# Designing a minibinder for a Bacteroidales head decoration protein

The target is a head decoration protein from Bacteroidales.

Target sequence: MKNYGNSFNAESAGPVSVGRRSLWKSAREFYPGGAYLAVSETYPVGKTIPAGTPVSVDKPGGTPTFNSSTPDGLTYEDIYVGTDGATVTICTRGEIMVKRTDATITDAQKTALFGRITFINA

Starting binder: SPEDEKKIKEIMKEVFEKMKKKYPEYSEEDIEEIVKSMREQALEFSGKGLFTVEQIRERLMENVQ

Backbone model:
């Protein structure tokens, strides 16, 4: 868990929790309705997926495809798969501090998201 | 290239104005921080040859309006 507890709060209008590092400098737009990750052999209960993971989805509330080469956005926060799966919030426009996540974002994915998501090397 | 850097800076001034219209709830200072980050990434991608100045303009303008 990258941000203890409530990382959503750090990006509301201004970027910064003084004395705490947040992943998102700004998260400005989100995929409407997000995505839904069902429990499966690949994503069992207790699985986590780090914030900043590239993701695509074909419709609101649809099944996410993680690490797509053509992502719609990045996961906004860490995802923890519970007994009923997980809802996935997807940031589609914003500025992310890439050194503050364990997610791997390839140069191809950064290129695909250029103009929508800014990748800050901090 | 220095010529490309000048063109990108001009693009960023236009992006700044469009951001103000699209996000009127953001302070001018917040928009300045966002546009600075966009400019830094655009300069990096241009310097690495990943995008031409024209492609940078297309991507940024499409996404702010």

Every structure here, and every gain, loss or tie, is a computed estimate rather than a measurement.

1. What does M19D, in the binder's first helix, do to the starting design? It is predicted to destabilize the complex. M19 rests against target R28, and aspartate turns that contact into a salt bridge, while binder S37 loses its hydrogen bond to target K25 and binder Q41 leaves target T118. Aspartate's short reach and poor fit in helices may outweigh the charge pairing. The starting design remains the baseline, the best design so far, on which each variant is built.

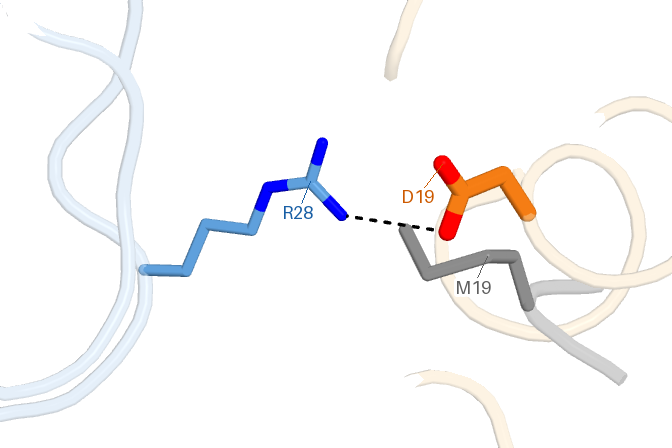
M19D beside target R28, with the old side chain in gray, the new one in orange and target residues in blue. Only one of the repeated predictions is pictured each time, with dashes for its possible hydrogen bonds; the discussion ignores those that don't recur across predictions.

2. How does N63D, in the third helix, compare? This variant is a better predicted binder and becomes the baseline. Asparagine hydrogen-bonds to target R93 and lies against R116, whereas aspartate forms a salt bridge with R93 and touches target G115. Binder L60 also reaches target F114. A negative charge of nearly the same shape probably suits this arginine-rich spot.

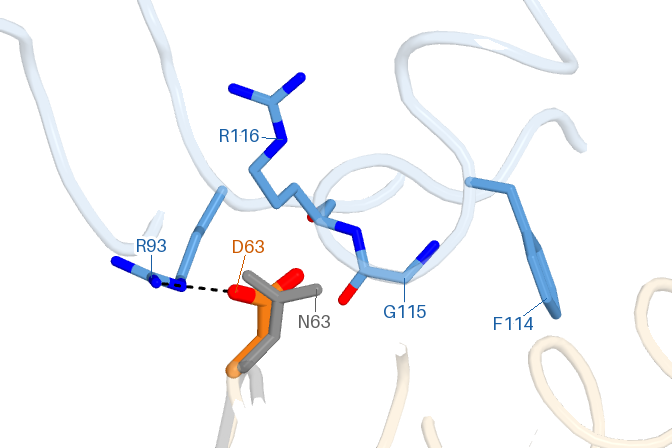
N63D with target R93, F114, G115 and R116.

3. What follows from F51I, in the loop between the second and third helices? Predicted binding is about the same, so the baseline stays. Phenylalanine touches target T111 and F114; isoleucine keeps only F114, while binder F45 picks up T111. A ring seems dispensable at position 51, perhaps because a neighbor can cover for it.

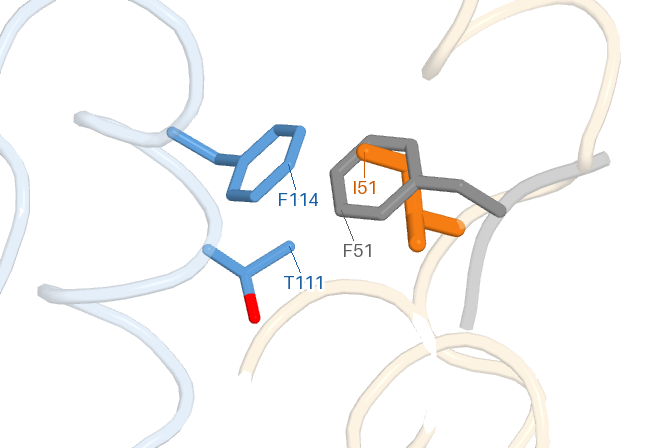
F51I with target T111 and F114.

4. What happens with K22D/S37I/R59Y, one replacement in each helix? The variant is a far poorer predicted binder and is dropped. In the baseline, K22 pairs with target E29, S37 lies against target I120, and R59 rests on target F114 while hydrogen-bonding to the backbone of T111 and F114. The variant cannot be placed reliably on the target, so its contacts are unknown and no single replacement can be blamed.

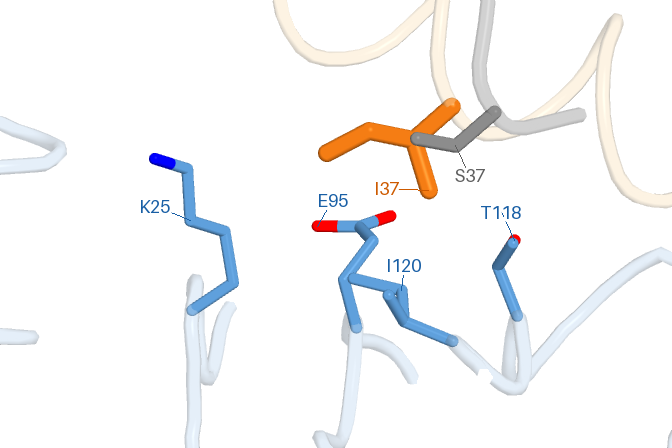
S37I with target K25, E95, T118 and I120.

5. How does the complex respond to Q41N, in the second helix? The replacement is predicted to destabilize it and is not kept. Asparagine preserves glutamine's contact with target T118 and its hydrogen bond to the backbone of target F119, but loses F114, as does binder L60. With these neighbors, the shorter side chain may leave that ring too exposed.

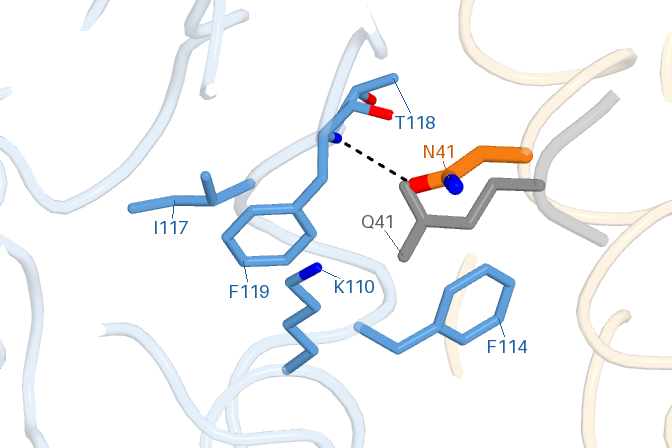
Q41N with target K110, F114, I117, T118 and F119.

6. What about F45Y, one turn further along that helix? It is predicted to stabilize the complex and joins the baseline. The ring stays on target F114, but its other partner changes from K110 to T111. Tyrosine's hydroxyl makes no evident hydrogen bond to the target, so the gain may reflect a better seating of the side chain.

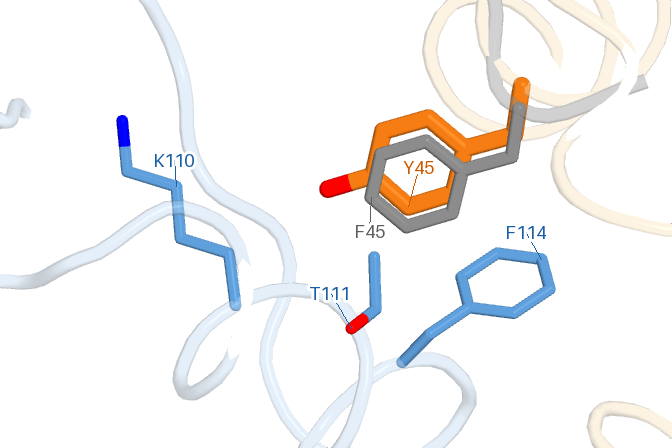
F45Y with target K110, T111 and F114.

7. How does M19D/S37I, spanning the first two helices, fare? It is a much poorer predicted binder, and the baseline stands. Position 19 leaves target R28 and only grazes R93, while position 37 shifts from target I120 to T118. Binder Y23 also loses its hydrogen bonds to target R28 and E29. M19D was already unfavorable alone, and S37I has appeared only in company, so isoleucine's share is uncertain.

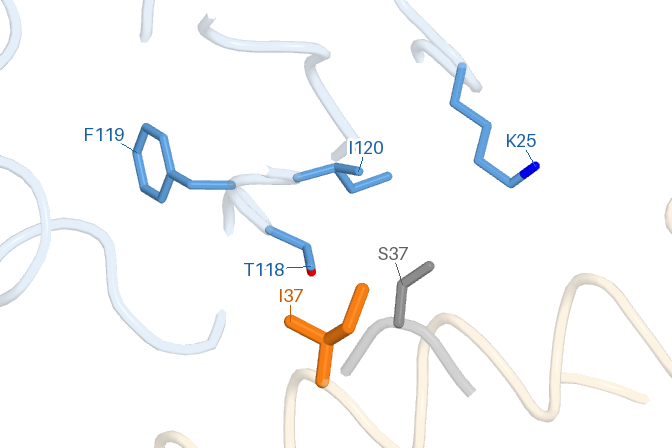
S37I with target K25, T118, F119 and I120.

8. What comes of pairing M38I/F51Y, in the second helix and the loop after it? The pair is predicted to destabilize the complex severely and is discarded. Isoleucine sits against target T118, which methionine only brushes. Tyrosine keeps phenylalanine's contacts with target T111 and F114 and adds a hydrogen bond to the T111 backbone. These contacts do not explain the loss, and either replacement could be responsible.

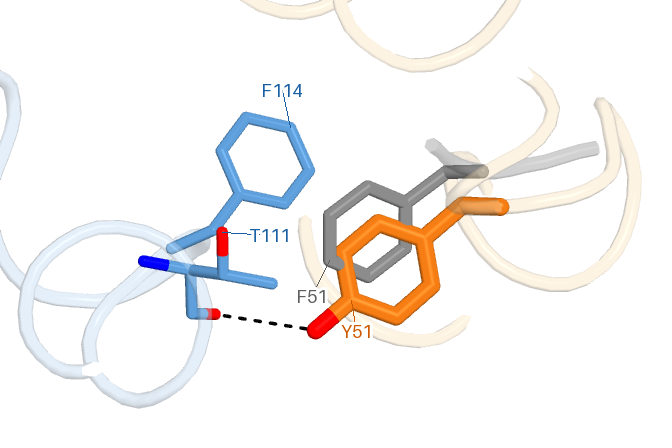
F51Y with target T111 and F114.

9. What does M19R do in the first helix? It leaves predicted stability essentially unchanged and is not adopted. Arginine gives up methionine's packing on target R28 and brings a like charge near it, but also reaches target E95 for a salt bridge. Attraction and repulsion may roughly cancel. Compared with M19D, this suggests that a long, helix-friendly side chain matters more here than a charge opposite to R28.

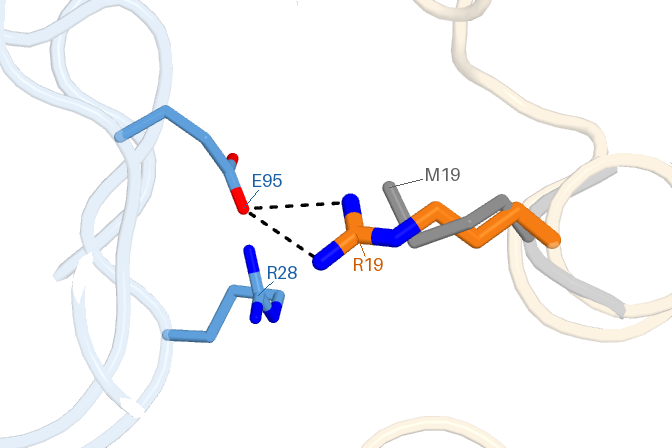
M19R with target R28 and E95, the old binder overlaid on the new pose.

10. And K22Q, at the end of the same helix? This variant is a far poorer predicted binder and is set aside. Lysine forms a salt bridge with target E29, despite lying near R93, while glutamine finds no lasting partner. Binder M19 and Y23 also let go of target R28 and E29, respectively. The lost bridge alone is an incomplete explanation, since it also disappears with F51I and M19R at no clear cost.

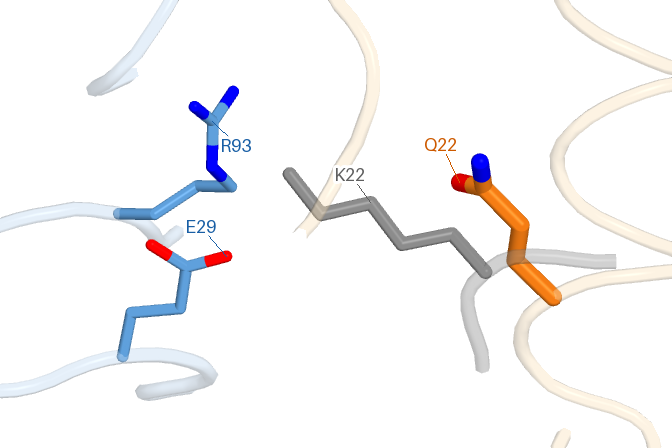
K22Q with target E29 and R93.

11. What is the effect of Y26D, in the loop after the first helix? It is predicted to stabilize the complex and is carried forward. Tyrosine's packing on target R28 gives way to a salt bridge. Binder D30 also pairs with target K25 and binder I34 settles against it, although the bridge from binder K22 to target E29 is lost. This basic patch appears to welcome an acid, and a loop may accommodate aspartate more easily than helical position 19 does.

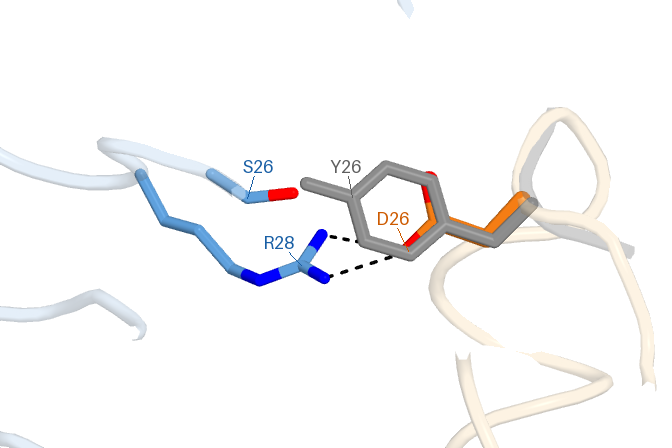
Y26D with target S26 and R28, the old binder overlaid on the new pose.

12. What happens when M19R/Q41N/Y45L change the first two helices together? The result is a better predicted binder and the new baseline. R19 bridges to target E95 while sitting near R28, both of which methionine now only skims. N41 keeps glutamine's contact with target F114 and adds packing and a hydrogen bond to the backbone at target F119. L45 holds F114 and trades T111 for K110, and binder A42 and K48 reach target F114 and D107, respectively. On earlier baselines M19R was neutral and Q41N unfavorable, so context evidently matters. The smaller side chains may let the second helix nestle closer, but no one replacement can take the credit.

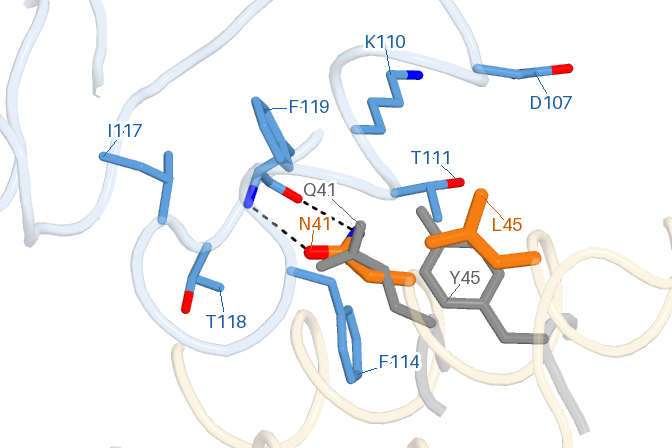
Q41N and Y45L with target D107, K110, T111, F114, I117, T118 and F119.

13. How does L50F/F51L, a swap of neighbors in the second loop, turn out? The swap is predicted to stabilize the complex, and both replacements are kept. F50 lies against target D107 and T111, which leucine hardly reaches, while L51 retains the contacts with target T111 and F114. Moving the ring plausibly covers more of the target's helix, though neither replacement is tested alone.

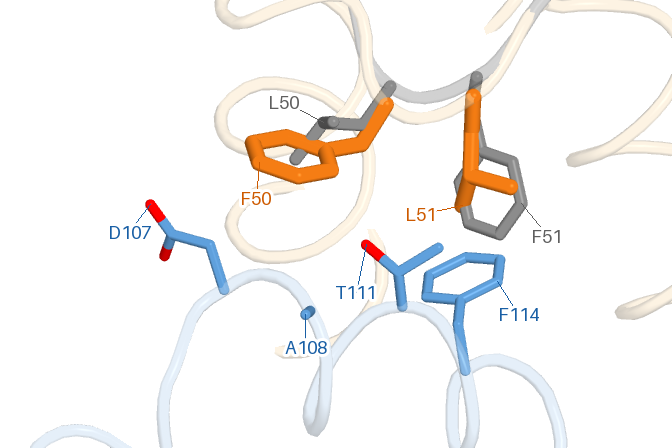
L50F and F51L with target D107, A108, T111 and F114.

14. What does E25H/I34R, in the first loop and second helix, bring? It gives a poorer predicted binder, so the baseline holds. Glutamate's glancing contact with target R28 vanishes with histidine. I34 lies against target K25 and E95; arginine bridges to E95 but puts positive charge near target K25 and R28, and binder D30 and E33 lose hold of K25. Repulsion is a plausible cause, although the histidine may contribute.

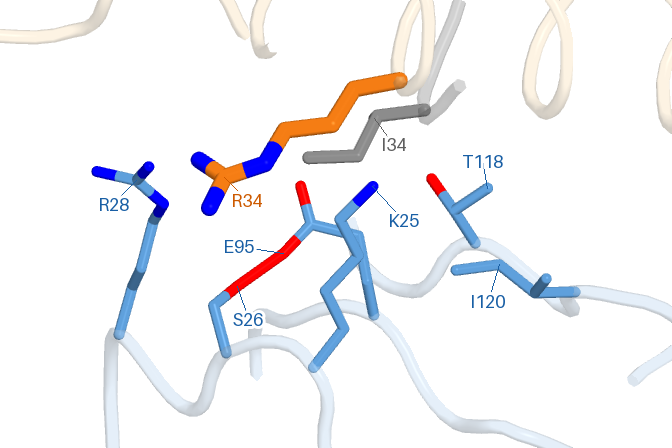
I34R with target K25, S26, R28, E95, T118 and I120.

15. Where does Y23D, in the first loop, leave the complex? Its predicted stability is about the same, and tyrosine is retained. Aspartate exchanges packing on target R28 for salt bridges with R28 and R93, while binder R19 comes near the like charge of R93. The new attractions may merely offset that repulsion and the lost packing.

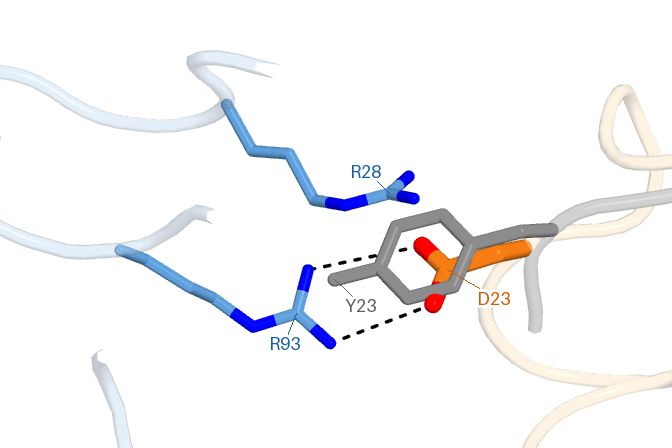
Y23D with target R28 and R93.

16. What does F50Y do in the second loop? It makes no clear difference to predicted binding, and phenylalanine stays. Both rings lie against target D107 and T111, and the hydroxyl finds no evident partner, suggesting that the ring provides the useful contact.

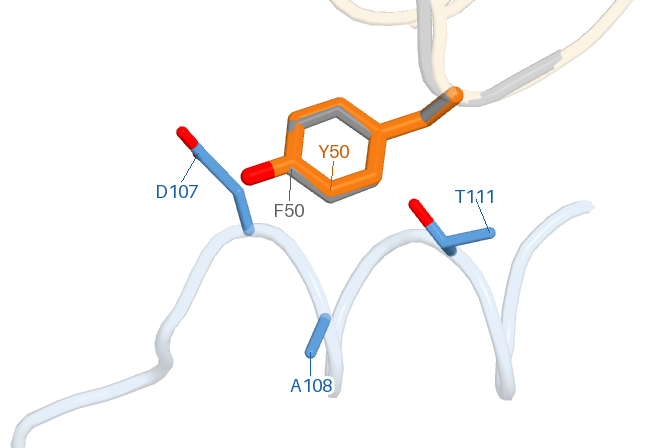
F50Y with target D107, A108 and T111.

The best design is the variant from trial 13, which carries M19R/Y26D/Q41N/F45L/L50F/F51L/N63D relative to the start. It is a far better predicted binder than the starting design, with a confidently modelled interface.

Final binder: SPEDEKKIKEIMKEVFEKRKKKYPEDSEEDIEEIVKSMRENALELSGKGFLTVEQIRERLMEDVQ

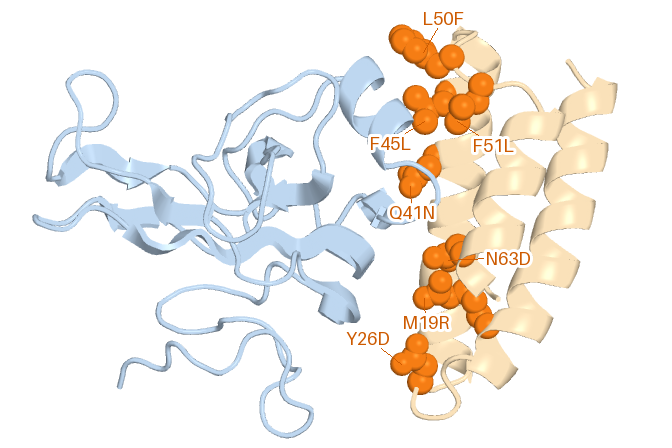
The final complex, with the target in pale blue, the binder in pale orange and side chains that differ from the start as orange spheres.

The predictions favor a close, largely nonpolar cover over target F114 and the adjoining helix. Binder A42, L45, L51, I56 and L60 surround F114, and a ring at position 50, either phenylalanine or tyrosine, covers target D107 and T111. Binder R59 and N41 add hydrogen bonds to the target backbone, though asparagine is favored only alongside its accompanying replacements.

On the charged side, the predictions favor acids at binder positions 26 and 63, facing target R28 and R93, with binder D30 and E33 pairing with target K25. They support keeping binder K22, a nonpolar I34 and a long side chain at position 19, where arginine reaches target E95. They disfavor M19D, K22Q and the combinations K22D/S37I/R59Y, M19D/S37I, M38I/F51Y and E25H/I34R. An added salt bridge or hydrogen bond does not by itself assure better predicted binding, so each is best judged together with the contacts it displaces.